Researcher: The target is a YcaO domain-containing protein from Streptomycetaceae, possibly a single domain of it: MATATLVGPNSDHVLDRTLLGALLWAVAEKDSGLQHVTVAARPGRTDVVLFYTGTSPCAADAAGADLCRRALWAASQLDGWRLRPGPR

The starting binder is a nanobody: EVQLVESGGGLVQAGGSLRLSCAASGFTSGHYLMYWYRQAPGKQRVVVASITSWGRIEYSNSVKGRFTISRDNAKNTVYLQMNSLKPEDTAVYYCARFSIIGRTSYEHWGQGTQVTVSS

The predicted pose of the binder on its target:
């Protein structure tokens, strides 16, 4: 299980959670081991829980952060949203 | 070159059904997402359904159990089966595609098709 938090361009913007889930699946590599995506969207903040098979918690957190970065880089619908740095 | 053409909209009574189609042409990539937005007058666009090139499907809570997204890869076409339609489903429905080719991403959308649900 990996968790990530996206922070929006302002505190009033609610990201479309269906869109984010769909974009994360679209940028995921075919053999990444991603099994499930859960998105909780709130004004100015979106929390993502990602479930990977066959990986350590450390590796899952790194893969989840990388997936979010790929989505943010690739999708103009996410302009202004940023990945909050994880612990460490 | 790259085109998305929506069809299947129209006027229907509440409780009725419609099937929307989105034919895509000019696309060659492996990684993509096809999805349906809708936009009612004076309201924000919202994604109602999506499907990835691997077959992963997402729905908004407002349409779960009533709408079904599907695809025919041979025809490069995505469908939205809309059942148990309500007046609140009245909107222009847009098909959109998000594609990744190499290190570049592209977004495309169609012209939209009107769906009107009368009470």
């Amino acid at each position: 299980m990996a968790t990530a938090t996206l922070v929006g361009p302002n505190s009033d913007h609610v990201l479309d959670r269906t869109l984010l889930g769909a974009l994360l699946w679209a940028v995921a590599e075919k053999d990444s081991g991603l099994q499930h995506v859960t998105v909780a969207a709130r004004p100015g903040r979106t929390d993502v829980v990602l479930f990977y098979t066959g990986t350590s918690p450390c590796a899952a957190d790194a893969a989840g952060a990388d997936l979010c970065r790929r989505a943010l880089w690739a999708a103009s619908q996410l302009d202004g949203w940023r990945l909050r740095p994880g612990p460490r | 070159e790259v085109q998305l053409v929506e069809s299947g909209g129209g006027l229907v009574q509440a409780g009725g059904s419609l099937r929307l189609s989105c034919a895509a042409s000019g696309f060659t990539s492996g990684h993509y997402l096809m999805y349906w937005y809708r936009q009612a007058p004076g309201k924000q666009r919202v994604v109602v359904a999506s499907i990835t090139s691997w077959g992963r499907i997402e729905y908004s809570n407002s349409v779960k159990g009533r709408f079904t997204i599907s695809r025919d890869n041979a025809k490069n076409t995505v469908y939205l089966q809309m059942n148990s339609l309500k007046p609140e489903d009245t909107a222009v429905y847009y098909c959109a595609r998000f594609s990744i080719i190499g290190r570049t991403s592209y977004e495309h959308w169609g012209q939209g098709t009107q769906v009107t649900v009368s009470s």

Where do they meet?

Modeller: The structures and binding changes here are all computed predictions, not measurements. Numbering runs sequentially along each chain, not by an antibody scheme. The nanobody covers a largely nonpolar helical surface that includes target Leu19, Ala22, Leu23, Trp25, Ala26, Val27 and Ala74. It also reaches the target's loops, at Asp16, Lys30 and Ala75 through Gln77. All three CDRs and part of the framework take part.

Researcher: The first step is binder Glu107 to Asp, in CDR3. The glutamate hydrogen-bonds to target Ser76 and Gln77.

Modeller: This is predicted to be neutral, so the start remains the working design. Asp107 makes no lasting contact, and binder Asn61 loses its hydrogen bond to target Arg17. These bonds seem dispensable here, at least with the negative charge retained.

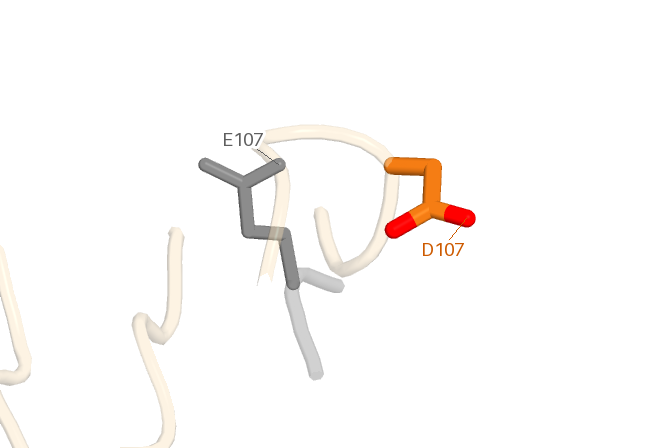
Glu107 to Asp, with the old binder laid onto the new pose, the old side chain gray and the new orange; target residues, blue in close-ups, are too distant to appear. Each close-up shows one of several predicted models, with close polar atoms joined by dashes; the description keeps to bonds found in a majority of the models.

Researcher: What about Ser50 to Met, in CDR2? The serine just grazes target Ala22.

Modeller: It is predicted to bind far worse, and no reliable pose emerges. Methionine may be too long for the space beside the helix.

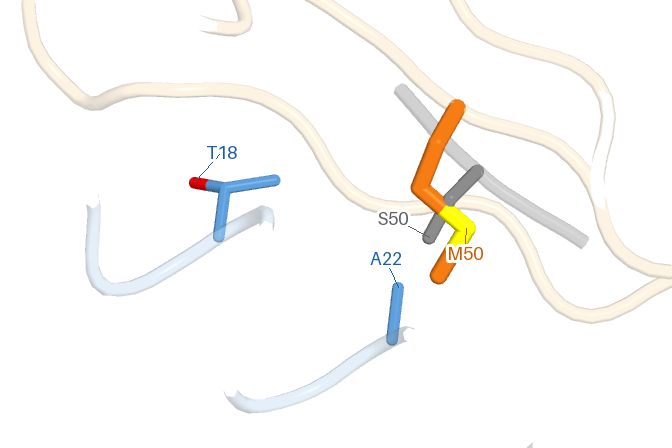
Ser50 to Met, beside target Thr18 and Ala22.

Researcher: CDR3's Thr104 brushes target Trp73. How does Thr104 to Leu fare?

Modeller: It ranks about the same and is not kept. Leu104 finds no stable partner. Binder Ser60 and Arg103 gain contact with target Thr18 and Trp73, respectively, while hydrogen bonds to target Arg17 and Ser76 disappear, so gains and losses may cancel.

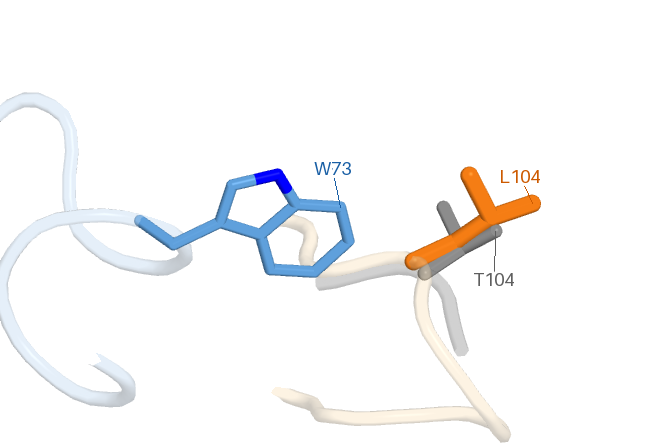
Thr104 to Leu, with target Trp73.

Researcher: And Ser29 to Phe, in CDR1, where the serine has no regular contact with the target?

Modeller: The modelled interaction gets much weaker, and the binder cannot be placed with confidence. Contacts do not explain this, though a bulky ring might disturb the loop's shape.

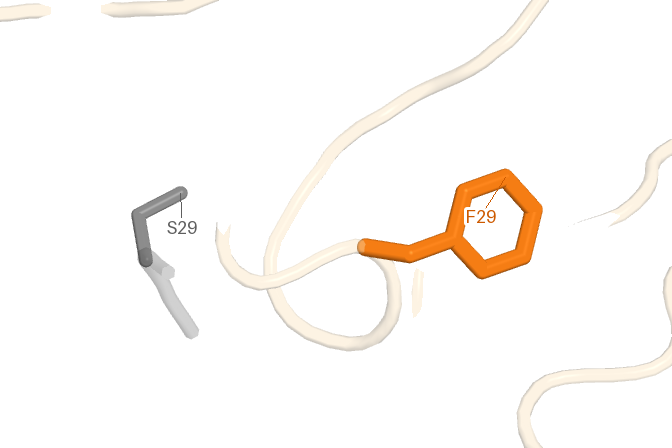
Ser29 to Phe, laid onto the earlier pose, with no target residue near enough to draw.

Researcher: Next is Glu58 to Asp, in CDR2. The glutamate lightly touches target Thr18 and Trp25.

Modeller: That is predicted to impair binding, and the pose is uncertain. Since the charge is unchanged, glutamate's extra reach may be what matters.

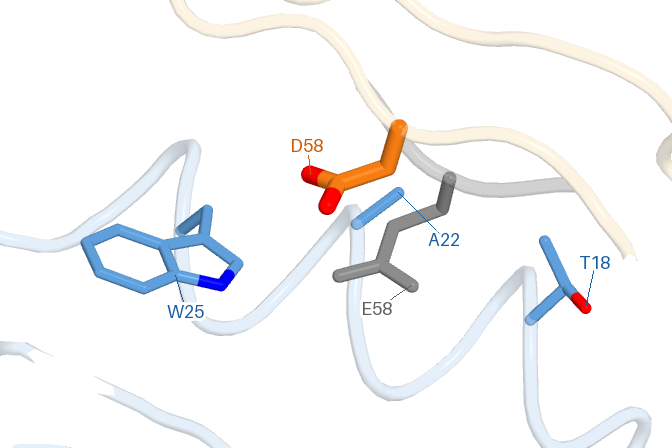
Glu58 to Asp, near target Thr18, Ala22 and Trp25.

Researcher: Phe98 in CDR3 rests against target Leu23, Ala26, Ala74 and Ala75. What does Phe98 to Ile do?

Modeller: It is predicted to bind far better and becomes the working design. Ile98 keeps those partners except Ala26, which binder Thr52 and Ile100 now touch, and binder Arg45 meets target Gln77. Hydrogen bonds from binder Tyr35, Asn61 and Ser105 are lost. The smaller, branched side chain probably lets the surfaces settle together in a way that outweighs those losses.

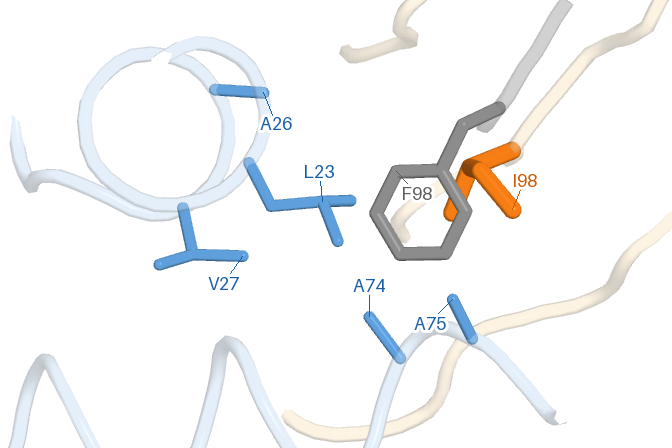
Phe98 to Ile, among target Leu23, Ala26, Val27, Ala74 and Ala75.

Researcher: Binder Glu107 now lies against target Ala75 and Ser76, hydrogen-bonding to the serine's side chain and backbone. What about Glu107 to Tyr?

Modeller: It ranks far lower. Tyr107 only skims target Gln77, and binder Arg45 loses that residue, although binder Glu58 gains target Trp25. A large neutral ring seems a poor substitute for a carboxylate beside this loop.

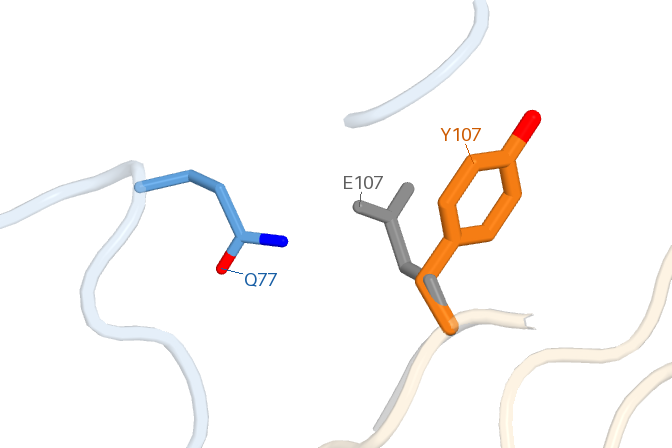
Glu107 to Tyr near target Gln77, with the old binder laid onto the new pose.

Researcher: And Leu33 to Ile, in CDR1? The leucine sits on target Ala22, Leu23 and Ala26.

Modeller: This mutation is predicted to be strongly deleterious. Ile33 holds the alanines but loses Leu23. Isoleucine branches nearer the backbone, which likely leaves it the wrong shape to fill this spot.

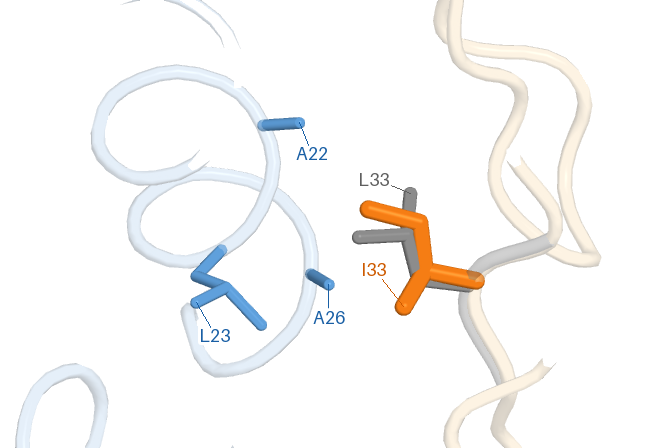
Leu33 to Ile, against target Ala22, Leu23 and Ala26.

Researcher: Back at the glutamate bonded to target Ser76, what happens with Glu107 to Asn?

Modeller: Predicted binding is far worse, with no dependable pose. Asparagine resembles the tolerated aspartate but is uncharged, which suggests that charge matters. The comparison is imperfect, because the aspartate variant still has Phe98.

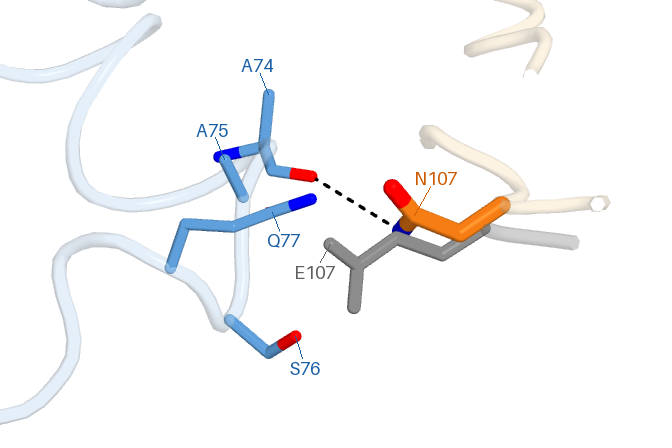
Glu107 to Asn, beside target Ala74, Ala75, Ser76 and Gln77.

Researcher: Thr52 in CDR2 touches target Ala26. How does Thr52 to Ser compare?

Modeller: It is predicted to improve binding and joins Ile98 in the working design. Ser52 has no persistent contact, but binder His31 gains a hydrogen bond to the backbone of target Ala26. Removing a methyl group may give CDR1 room to approach.

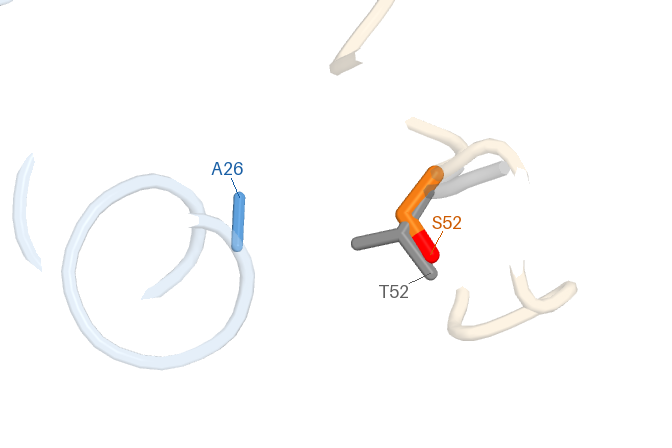
Thr52 to Ser, with target Ala26.

Researcher: Arg103 in CDR3 forms a salt bridge with target Asp66 but lies near the like charge of target Arg70. What about Arg103 to Gln?

Modeller: The modelled interaction gets weaker. Gln103 loses the bridge and merely brushes Arg70, so the attraction apparently outweighs the repulsion.

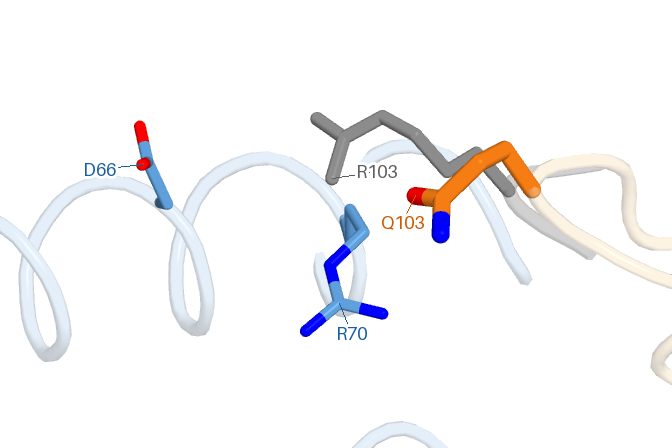
Arg103 to Gln, near target Asp66 and Arg70.

Researcher: And Arg103 to Glu, reversing the charge beside those same target residues?

Modeller: It also ranks lower than the working design. Glu103 makes no lasting contact, even with Arg70. It gives up the bridge too, and Asp66 may repel it.

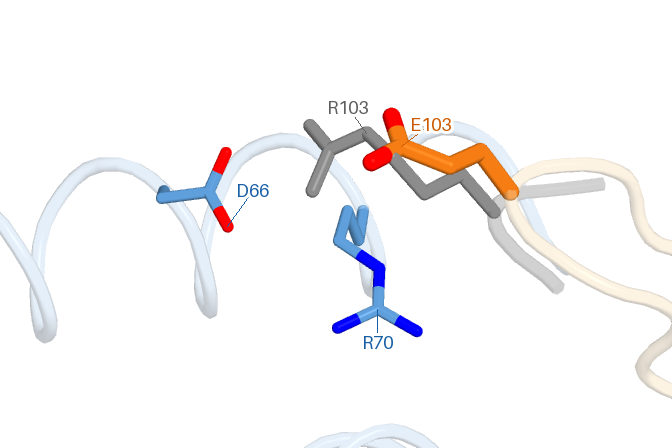
Arg103 to Glu, near target Asp66 and Arg70.

Researcher: The next step is Tyr106 to Ser, at a CDR3 position with no consistent target partner.

Modeller: That is predicted to be neutral, and Tyr106 stays. Serine finds no partner either, so the ring probably adds little to the interface.

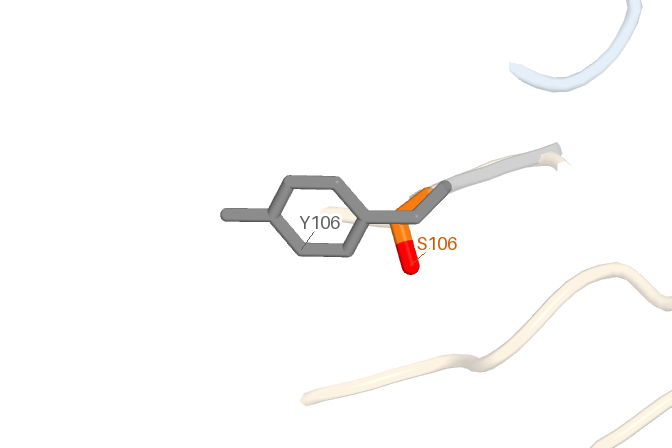
Tyr106 to Ser, with no target residue close enough to show.

Researcher: Binder Ile98 now rests on target Ala74 and Ala75. What does Ile98 to Leu do?

Modeller: It is predicted to bind worse. Leu98 keeps Ala74 but loses Ala75. The two side chains are the same size, so isoleucine's branching seems to suit this patch better.

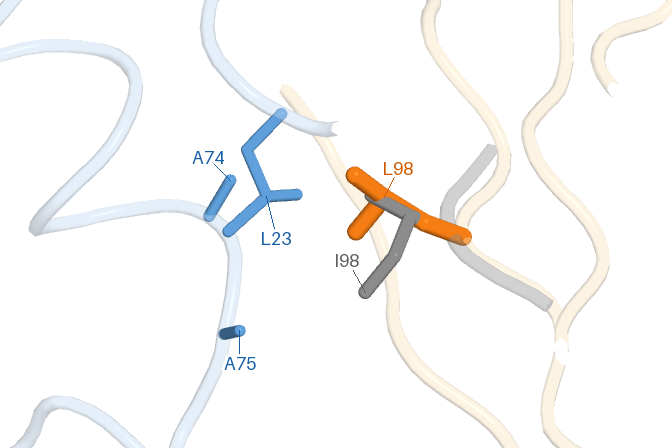
Ile98 to Leu, with target Leu23, Ala74 and Ala75.

Researcher: How does Leu33 to Ile fare with Ser52 in place? The leucine still covers target Ala22, Leu23 and Ala26.

Modeller: It again ranks far lower, and again the Leu23 contact goes. The preference for leucine holds with either threonine or serine at binder position 52.

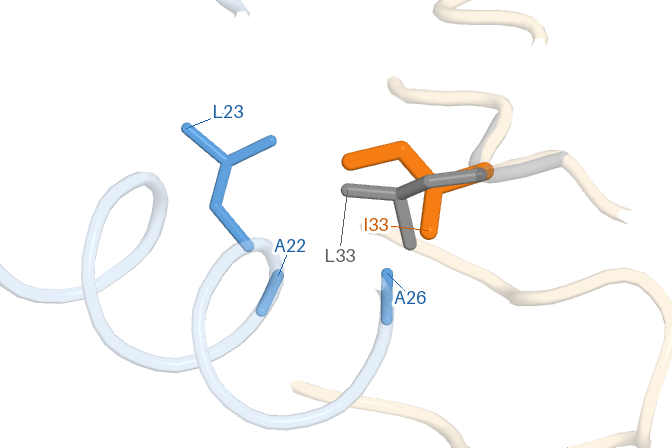
Leu33 to Ile, beside target Ala22, Leu23 and Ala26.

Researcher: What about His31 to Ile, in CDR1? The histidine leans on target Ala26 and hydrogen-bonds to its backbone.

Modeller: This is predicted to be deleterious. Ile31 touches target Glu29 instead. Binder Ser52, Glu58 and Ser105 gain contacts, but binder Ile100 loses target Ala26 and Val27, and binder Arg45 loses target Gln77. Isoleucine's side chain cannot hydrogen-bond, which may let the interface shift.

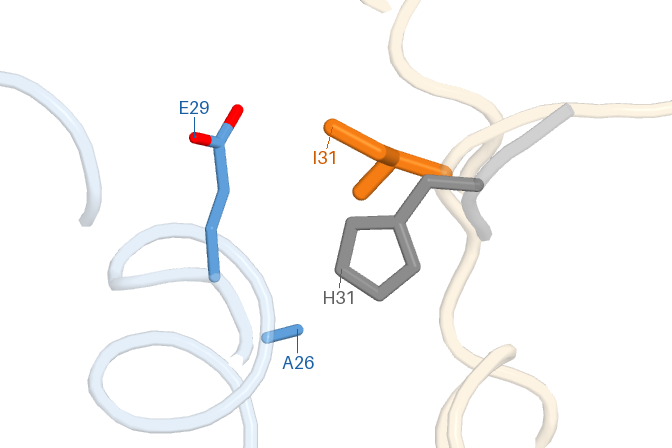
His31 to Ile, with target Ala26 and Glu29.

Researcher: And Leu33 to Trp, replacing the leucine over target Ala22, Leu23 and Ala26?

Modeller: It is predicted to impair binding severely, and gives no trustworthy pose. The indole is probably too bulky to fit against the helix.

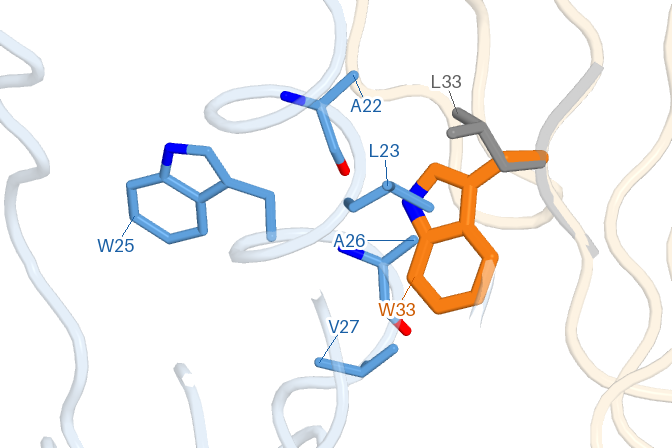
Leu33 to Trp, laid onto the earlier pose, with target Ala22, Leu23, Trp25, Ala26 and Val27.

Researcher: What about Leu33 to Gly, over that same patch?

Modeller: The modelled interaction gets far weaker, and the binder's placement is uncertain. Glycine likely leaves a gap over the nonpolar surface and may loosen the backbone.

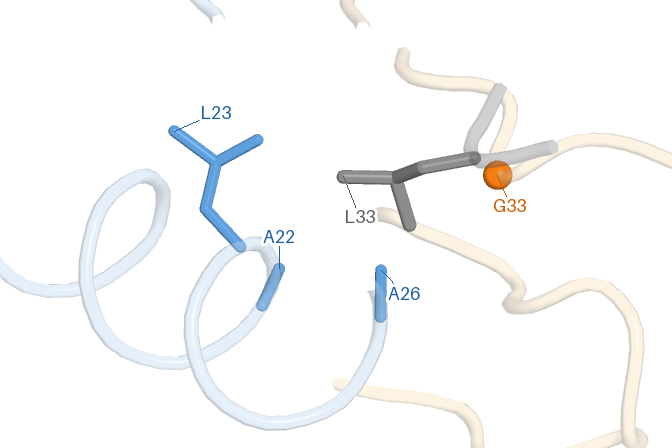
Leu33 to Gly, laid onto the earlier pose, with target Ala22, Leu23 and Ala26.

Researcher: And Ile98 to Glu, where the isoleucine meets target Ala74 and Ala75?

Modeller: It ranks far lower, without a convincing pose. Burying a charge against nonpolar residues would probably cost its hydration and offer little in return.

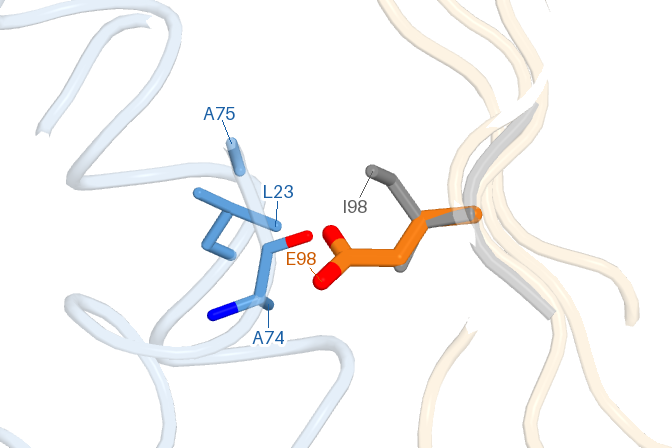
Ile98 to Glu, laid onto the earlier pose, with target Leu23, Ala74 and Ala75.

Researcher: Which design ranks highest overall?

Modeller: The one carrying Phe98 to Ile and Thr52 to Ser, which has a confidently modelled interface and is predicted to bind far better than the start: EVQLVESGGGLVQAGGSLRLSCAASGFTSGHYLMYWYRQAPGKQRVVVASISSWGRIEYSNSVKGRFTISRDNAKNTVYLQMNSLKPEDTAVYYCARISIIGRTSYEHWGQGTQVTVSS

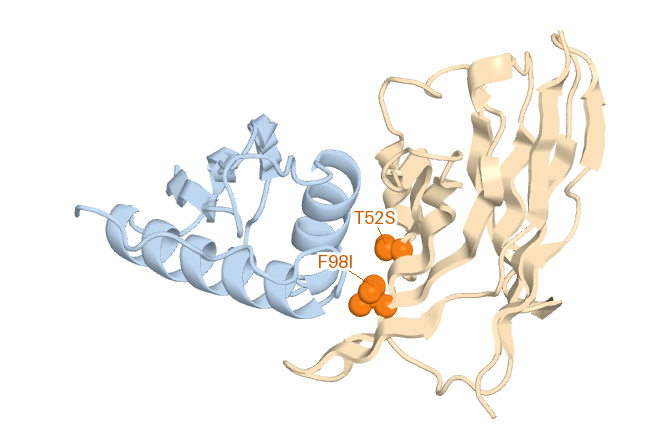
The final complex, with the target pale blue, the binder pale orange, and binder Ser52 and Ile98 as orange spheres.

Researcher: What does this target want from a binder?

Modeller: The predictions favor closely fitted, medium-sized nonpolar side chains at the centre: binder Leu33 on target Ala22, Leu23 and Ala26, and binder Ile98 on target Ala74 and Ala75. Leucine and isoleucine are not interchangeable at either position. Binder Tyr35, Arg45, Val47, Trp54, Arg56, Ile100 and Ser105 extend the interface, though no step probes their preferences.

Around that centre, the predictions favor binder His31 bonding to the backbone of target Ala26, binder Arg103 pairing with target Asp66, and an acidic residue at binder position 107 near target Ser76. In CDR2, they prefer small serines at 50 and 52 and glutamate's length at 58. They argue against added bulk at binder positions 29, 33 and 50, glycine at 33, phenylalanine or a negative charge at 98, and giving up the native charge at 103 or 107.